# A minibinder against a Magnetococcales response regulator receiver protein

The target, a response regulator receiver protein from Magnetococcales, or possibly one domain of it: MATVLIIDDDMAVRELLRQILEDDGHDVTEASDGLEGVRSYQERQTDIIITDMLMPEKDGVEVIMELREFAPTARIIAISGGGRGLDAHFNLRVAEDFGAITTLAKPFTRNEVLAAVQSLLEIV

The starting minibinder, 89 residues long: MEKLTEEEIREVGRNAFRFFTSNNYIPDYVSPDVLELARNGYTREEILERVKELREITENPELKELAYNPEIIKFAQIALAVSIEQFRQ

Predicted complex (target, then binder):
């Protein structure tokens, strides 16, 4: 149905997202950090990118900016926890200000993930 | 302020964002006084030089006390606003 790149340094989160998306019929590529994620997208552009905001080295802000610079139509979902709900809201607000289209707070449900993906597919 | 290059915008944004997330602050980076200073309060050279200080504070645990300095916190708010406004142009 769609191709999705997941960028998150937490393997458990990547595995959960992969299971949710593959069970719904999507094709998933994974990256364990922001540098790998940007490189992976350059090699094989996907329909959707899901990126965590809090990653070592290259965080979600830098990922979003780089993707927007060379692929301005890239469809980006930002995800974040923060330990508290307010912290997640700040991270996700910053993501929106830099151009993420949709945001997801951790913890997320299967339905929330699929709704975010569906909403980005409907833009086309 | 002079237009920053794409790399400079990323450097400013990355270091401002990491400063806040590393120190559990919830800034008001859209207030009118922060936006005024982001537009008119600093030269390009001043922003780039002071952003290095934010990076040092974030990366060095021995400097953690400086993360509570109100003037450094205020500058980090301004830097985040600079990066966002420059990027949106």
């Amino acid at each position: 149905m769609a191709t999705v790149l997941i960028i998150d340094d937490d393997m458990a989160v990547r595995e959960l997202l992969r299971q949710i998306l593959e069970d719904d019929g999507h094709d998933v590529t994974e990256a364990s950090d922001g540098l790998e994620g940007v490189r992976s997208y350059q090699e094989r552009q996907t329909d959707i990118i899901i990126t965590d905001m809090l990653m070592p080295e290259k965080d979600g802000v830098e990922v979003i900016m780089e993707l927007r610079e060379f692929a301005p139509t890239a469809r980006i979902i930002a995800i974040s926890g923060g330990g508290r709900g307010l912290d997640a809201h700040f991270n996700l607000r910053v993501a929106e200000d830099f151009g993420a289209i949709t945001t997801l707070a951790k913890p997320f449900t299967r339905n929330e993930v699929l709704a975010a993906v569906q909403s980005l597919l409907e833009i086309v | 302020m002079e237009k920053l290059t794409e790399e400079e915008i990323r450097e400013v944004g990355r270091n401002a964002f990491r400063f806040f997330t590393s120190n559990n602050y919830i800034p008001d980076y859209v207030s009118p006084d922060v936006l005024e200073l982001a537009r008119n309060g600093y030269t390009r050279e001043e922003i780039l030089e002071r952003v290095k200080e934010l990076r040092e504070i974030t990366e060095n645990p021995e400097l953690k006390e400086l993360a509570y300095n109100p003037e450094i916190i205020k500058f980090a708010q301004i830097a985040l606003a600079v990066s966002i406004e420059q990027f949106r142009q």

The site is largely helical. The target's Met53, Leu54, Val61, Met65, Phe90, Val94 and Phe98 form a hydrophobic surface, bordered by the acidic Asp59, Glu62, Glu66, Glu69 and Asp97. The binder meets it with helix 1, the following loop and helix 5.

Every structure, gain, loss and tie described here is a computational estimate, not a measurement. Each round starts from the best design so far, and its edits carry forward only if it ranks better.

## Helices 1 and 5 across the hydrophobic surface

Round 1, Phe17Val/Leu80Tyr/Arg88Leu, ranks worse than the starting design. The binder's Phe17 originally nestles among target residues including Met53, Leu54, Val61 and Phe90, while its Leu80 meets Phe90 and its Arg88 pairs with Asp97. Valine would fill less space and leucine cannot form a salt bridge, but the variant has no reliable docked structure, and no single edit can be blamed.

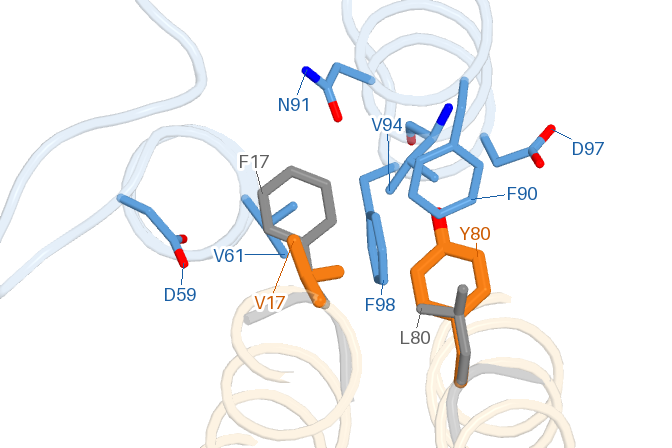
Phe17Val and Leu80Tyr laid onto the earlier pose near target Val61, Phe90 and Val94, with old side chains gray, new ones orange and target residues blue. Each close-up shows one of several predicted models, with close polar atoms joined by dashes; the description keeps to bonds found in a majority of the models.

In round 2, Arg18Val/Pro27Met/Phe87Trp is predicted to be deleterious. Beforehand, the binder's Arg18 forms a salt bridge with target Asp59, Pro27 rests on target Phe90, and Phe87 lies against target Met65, Arg68 and Phe98. The new complex is too uncertain to show which of these changes matters.

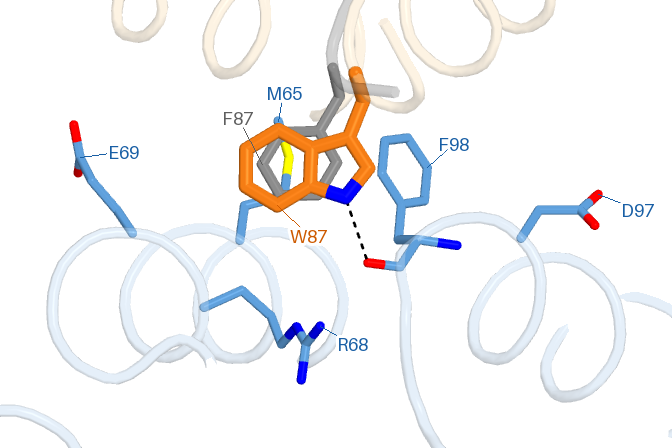
Phe87Trp beside target Met65, Arg68 and Phe98.

Round 3 brings Glu6Asp/Ile72Thr/Phe87Asp, and predicted affinity decreases. Binder position 6 stays acidic beside target Glu69, and Ile72 has no lasting target contact to lose. Replacing the ring at 87 with a carboxylate looks costly next to target Met65 and Phe98, though without a dependable pose that remains an inference.

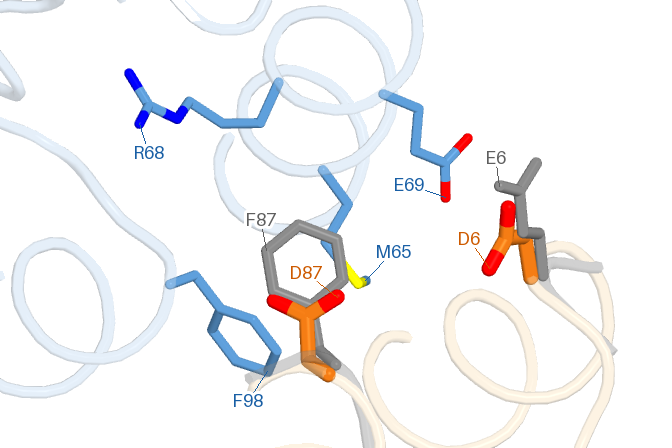
Phe87Asp and Glu6Asp overlaid on the earlier pose, with target Met65, Arg68, Glu69 and Phe98.

Round 4, Arg14Ser/Phe17Trp/Asn24Trp, is predicted to be neutral and is not kept. The binder's Ser14 gives up the salt bridge to target Glu62, which binder Arg18 picks up, and hydrogen-bonds to target Asp59. Trp17 keeps the phenylalanine's neighbours and adds a hydrogen bond to target Asn91, while Trp24 reaches target Arg84 and Gly85. There seems to be room for a larger ring at 17, although gains and losses may cancel.

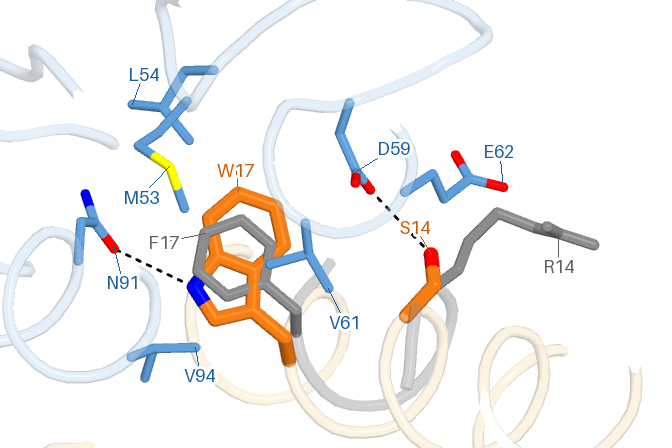
Phe17Trp and Arg14Ser among target Leu54, Asp59, Glu62 and Asn91.

## The end of helix 5

With Arg88Phe alone, in round 5, the design is less likely to bind, by the model. The binder's arginine engages both the carboxylate and the backbone of target Asp97. The variant cannot be placed with confidence, but a rigid, nonpolar ring is plausibly a poorer neighbour for that acid than a flexible, basic chain.

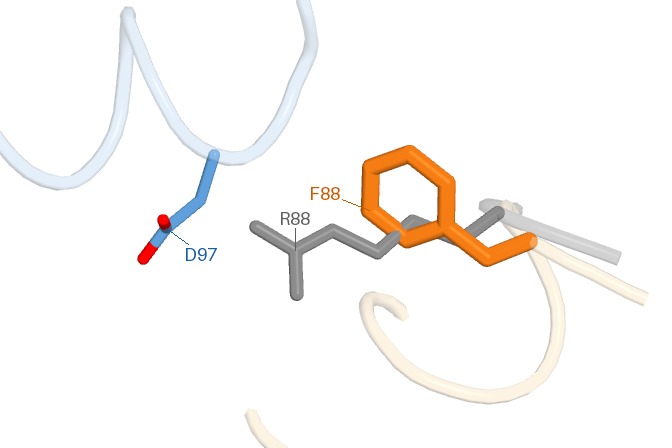
Arg88Phe superimposed on the earlier pose beside target Asp97.

Round 6, Phe87Tyr, is inferior by the score. The only addition is a hydroxyl on the binder ring that lies against target Met65, Arg68 and Phe98. It may crowd that patch or be buried without a partner; the modelled arrangement is too doubtful to say.

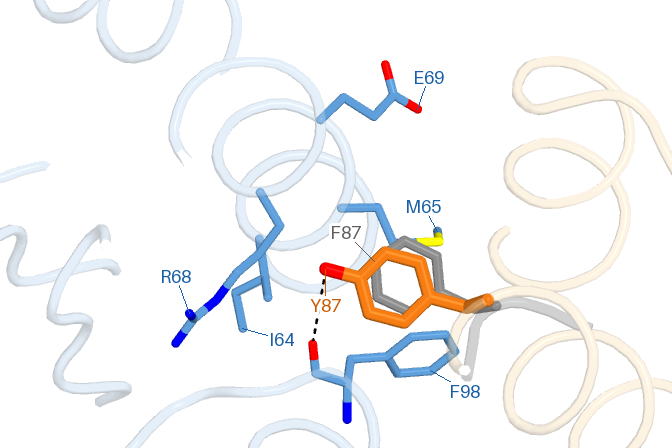
Phe87Tyr with target Ile64, Met65, Arg68 and Phe98.

## Helix 1 and the acidic border

Round 7 combines Arg18Leu/Asn24Tyr/Ile84Leu and ranks worse. Leucine cannot reproduce the binder arginine's bonds to target Asp59 and the Glu57 backbone. However, the binder also changes at Asn24, which grazes target Arg84, and at Ile84, which sits against target Asp97 and Phe98. No trustworthy pose emerges to help separate these effects.

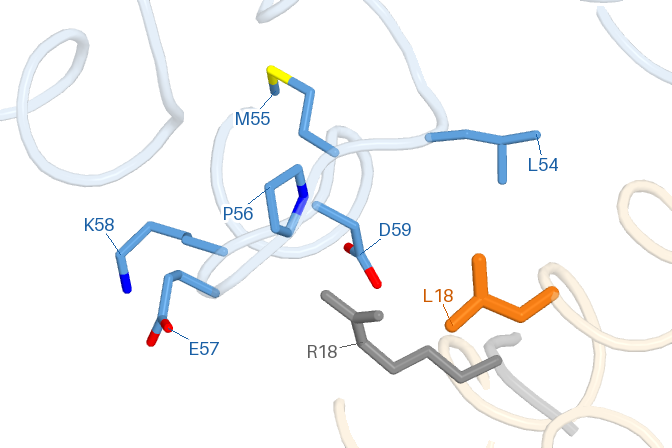
Arg18Leu near target Glu57, Lys58 and Asp59.

Arg10Lys, in round 8, leaves predicted affinity about the same, so arginine stays. The binder's lysine retains the contact with target Met65 and the salt bridge to Glu66 but loses the bridge to Glu69. A long, positive side chain appears to be enough here.

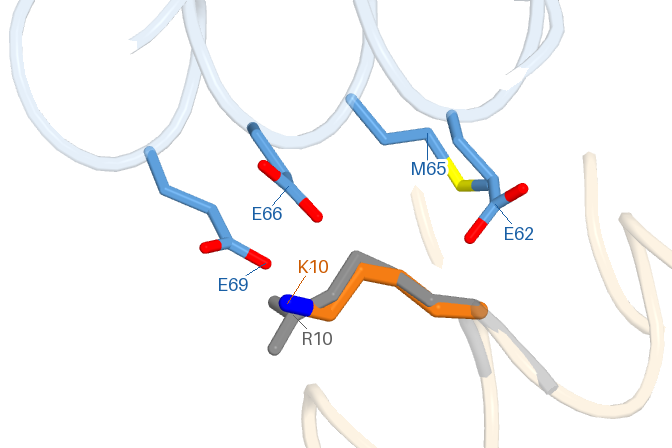
Arg10Lys facing target Met65, Glu66 and Glu69.

In round 9, Ile9Leu/Arg18Pro/Arg88Met lowers predicted affinity. The binder's Ile9 only brushes target Met65, whereas its arginines bridge to target Asp59 and Asp97. Both charges disappear, and proline may also distort helix 1, but the variant's placement is too uncertain to confirm either explanation.

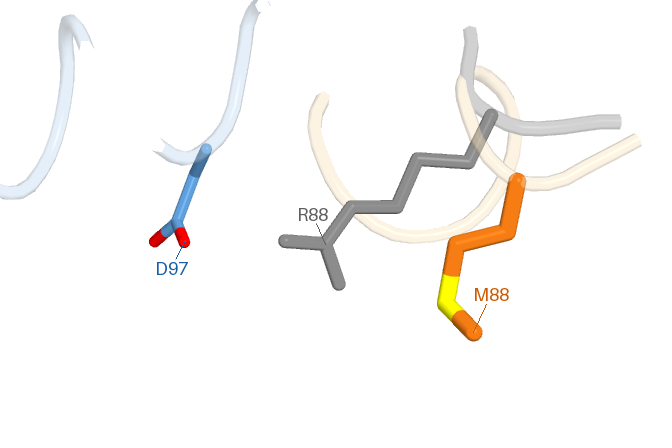
Arg88Met laid onto the earlier pose next to target Asp97.

## The loop and the surface around target Asp97

Round 10, Tyr25Ile, is predicted to be beneficial and gives the new best design so far. In the binder's loop, the tyrosine makes no persistent contact with the target, and isoleucine only skims target Leu86. The contacts do not explain the gain.

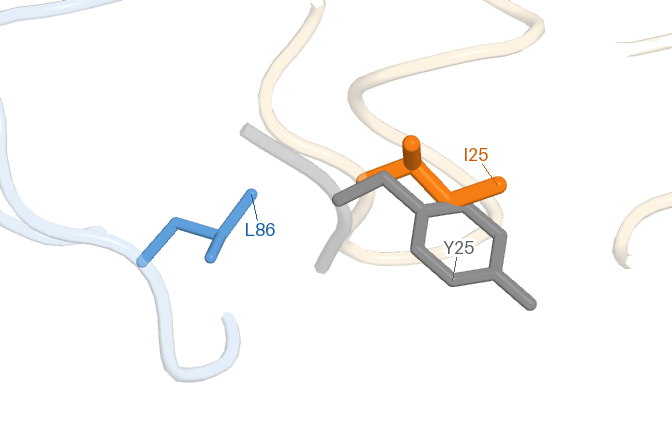
Tyr25Ile near target Leu86.

Round 11 adds Ile84Asn, and the design ranks far worse. The binder's isoleucine lies against target Asp97 and Phe98, and with asparagine no convincing complex is predicted. A polar amide probably covers the target's ring poorly, and asparagine is also less favorable within a helix.

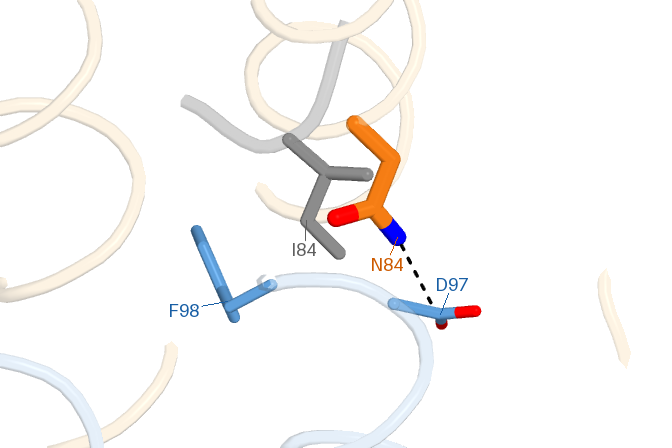
Ile84Asn opposite target Asp97 and Phe98.

Val30Lys/Arg88Lys, in round 12, is superior by the score, and both edits are kept. The salt bridge to target Asp97 changes hands: binder Lys88 still leans against that residue but lacks the arginine's polar bonds, while Lys30 reaches it from a loop position that had no regular contact. The benefit cannot be assigned to either edit alone.

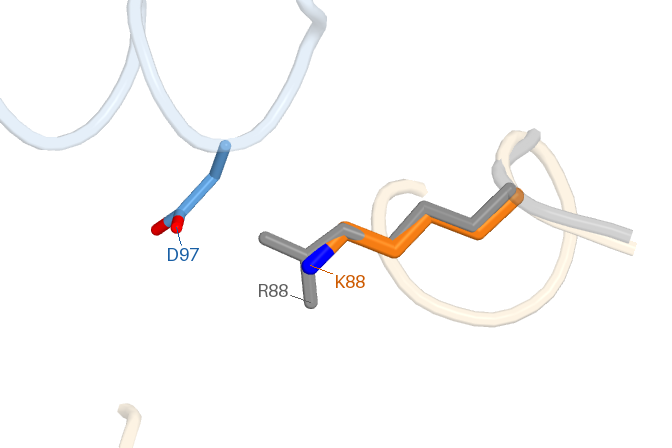
Arg88Lys beside target Asp97.

## Around target Leu86, Phe90 and Val94

With Arg14Gly/Leu80Ile in round 13, predicted affinity decreases sharply. Glycine removes the binder's salt bridge to target Glu62 and may loosen helix 1, while the contact from position 80 shifts from target Phe90 to Val94. Binder Arg18 also loses its hydrogen bond to the target's Glu57 backbone, and binder Lys88 leaves Asp97. Either edit could be responsible.

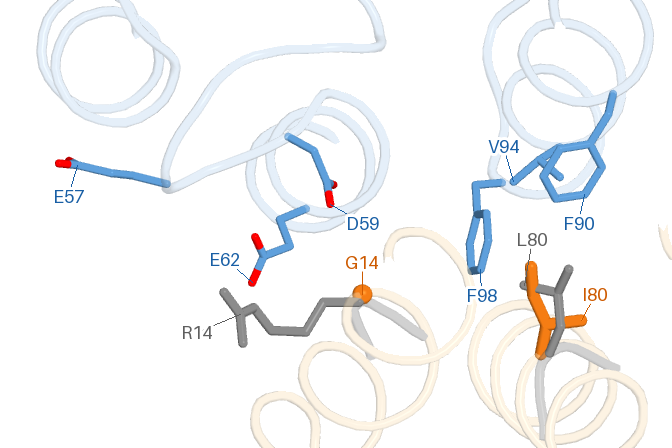
Arg14Gly and Leu80Ile with target Glu57, Glu62, Phe90 and Val94.

Round 14, Ile26Arg/Phe87Leu, is far inferior by the score. The binder's Ile26 rests against target Leu86 and Asp87, whereas arginine hardly reaches Leu86. Binder Leu87 still meets target Met65 and Phe98 but gives up Arg68 and Glu69. Reduced coverage at both places may account for the drop.

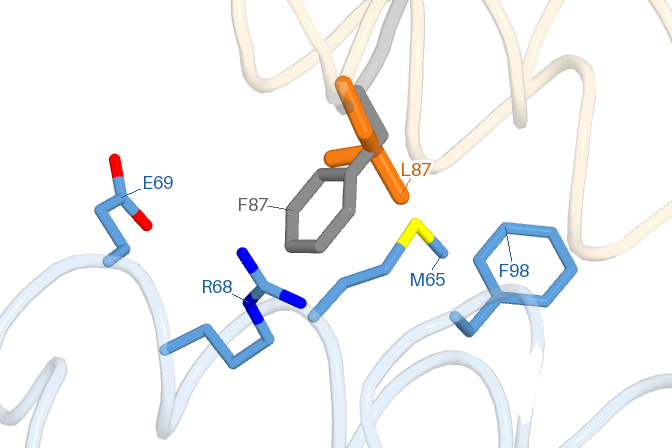
Phe87Leu against target Met65, Arg68, Glu69 and Phe98.

Round 15 introduces Glu6Pro/Ile26Ser/Lys30Ser, and predicted affinity increases, making this the best design so far. Pro6 removes a binder carboxylate that sits close to target Glu69, and proline is generally easier to accommodate at the start of a helix. Ser26 meets target Phe90 in place of Leu86 and Asp87. Ser30 forfeits the salt bridge to target Asp97, against which binder Tyr29 now settles. Relief of charge repulsion is a plausible contributor, though it is not tested alone.

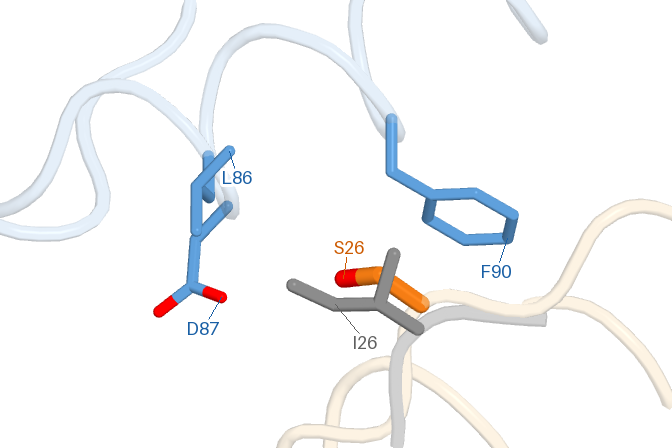
Ile26Ser near target Leu86, Asp87 and Phe90.

## Helix 5, the loop and helix 1

Round 16, Ile9Leu/Ser30Asn/Ile84Leu, is predicted to be strongly deleterious. Binder positions 9 and 30 remain marginal contacts, and Leu84 keeps target Asp97 and Phe98 as neighbours. Elsewhere, binder Leu80 loses target Val94 and binder Phe87 loses target Glu69. Different branching at 84 might reseat helix 5, but these modest changes do not fully explain so large a fall.

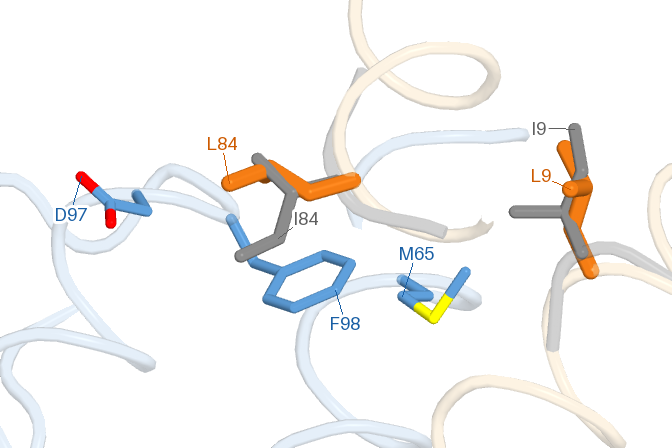
Ile84Leu and Ile9Leu with target Met65, Asp97 and Phe98.

In round 17, the reversal Ser26Ile ranks about the same, so serine remains. The binder's isoleucine trades target Phe90 for Leu86, and either contact seems acceptable. This suggests that the gain in round 15 owes more to position 6, position 30 or both.

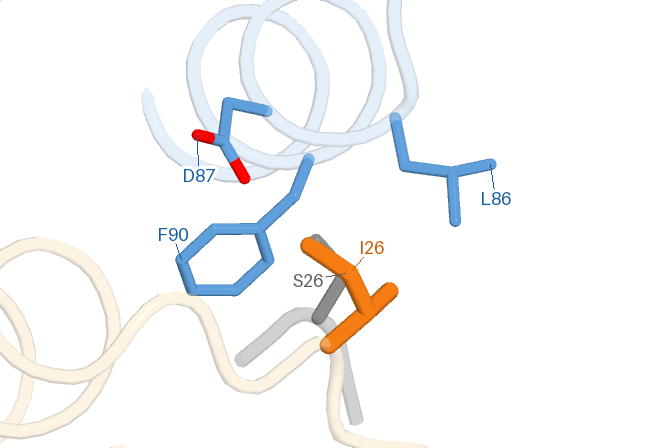
Ser26Ile beside target Leu86, Asp87 and Phe90.

Arg18Pro/Phe87Trp, in round 18, makes the design far less likely to bind, by the model. Binder Trp87 keeps the old ring's contacts and adds a hydrogen bond to the backbone of target Phe98. Pro18, however, loses the bonds to target Glu57 and Asp59, while binder Arg10 releases target Glu66 and binder Arg14 releases the Glu57 backbone. Losses along helix 1 suggest disruption by proline, although tryptophan may share the cost.

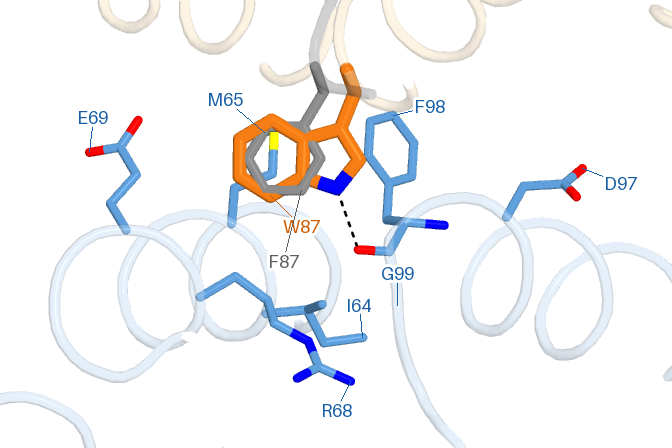
Phe87Trp among target Met65, Arg68, Glu69 and Phe98.

## The whole interface

The best design overall comes from round 15 and ranks far better than the start. It differs from the starting sequence by Glu6Pro/Tyr25Ile/Ile26Ser/Val30Ser/Arg88Lys.

Its sequence is: MEKLTPEEIREVGRNAFRFFTSNNISPDYSSPDVLELARNGYTREEILERVKELREITENPELKELAYNPEIIKFAQIALAVSIEQFKQ

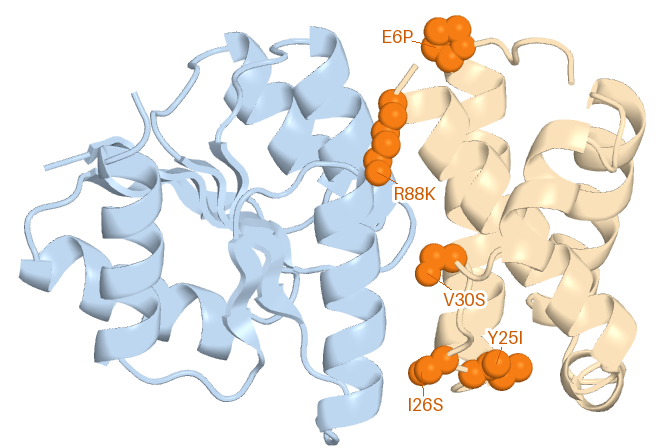
The final complex, with the target pale blue, the binder pale orange and side chains that differ from the start as orange spheres.

The predictions favor a hydrophobic centre built on binder positions 17, 80, 84 and 87. Position 17 suits a large aromatic ring between target Leu54, Val61 and Phe90, with tryptophan tolerated in one combination. On helix 5, Leu80, Ile84 and Phe87 surround target Phe98. Single edits argue against asparagine at 84 and tyrosine at 87, and every variant that alters any of these three helix 5 residues ranks worse. The binder's Phe20, Pro27 and Tyr29 cover target Phe90, while its loop prefers isoleucine to tyrosine at 25 and accepts serine or isoleucine at 26.

Around that centre, the predictions favor long, basic side chains at binder positions 10, 14 and 18, facing target Glu66, Glu62 and Asp59 respectively. Lysine serves at 10, whereas every variant lacking Arg18 ranks worse, though always with other edits present. Arginine or lysine suits binder position 88, even though the best design has no salt bridge to target Asp97. The changes to avoid are polar substitutions in the hydrophobic centre, phenylalanine at 88 and, on the evidence of combined edits, glycine or proline in the middle of helix 1 and perhaps an acid facing target Glu69.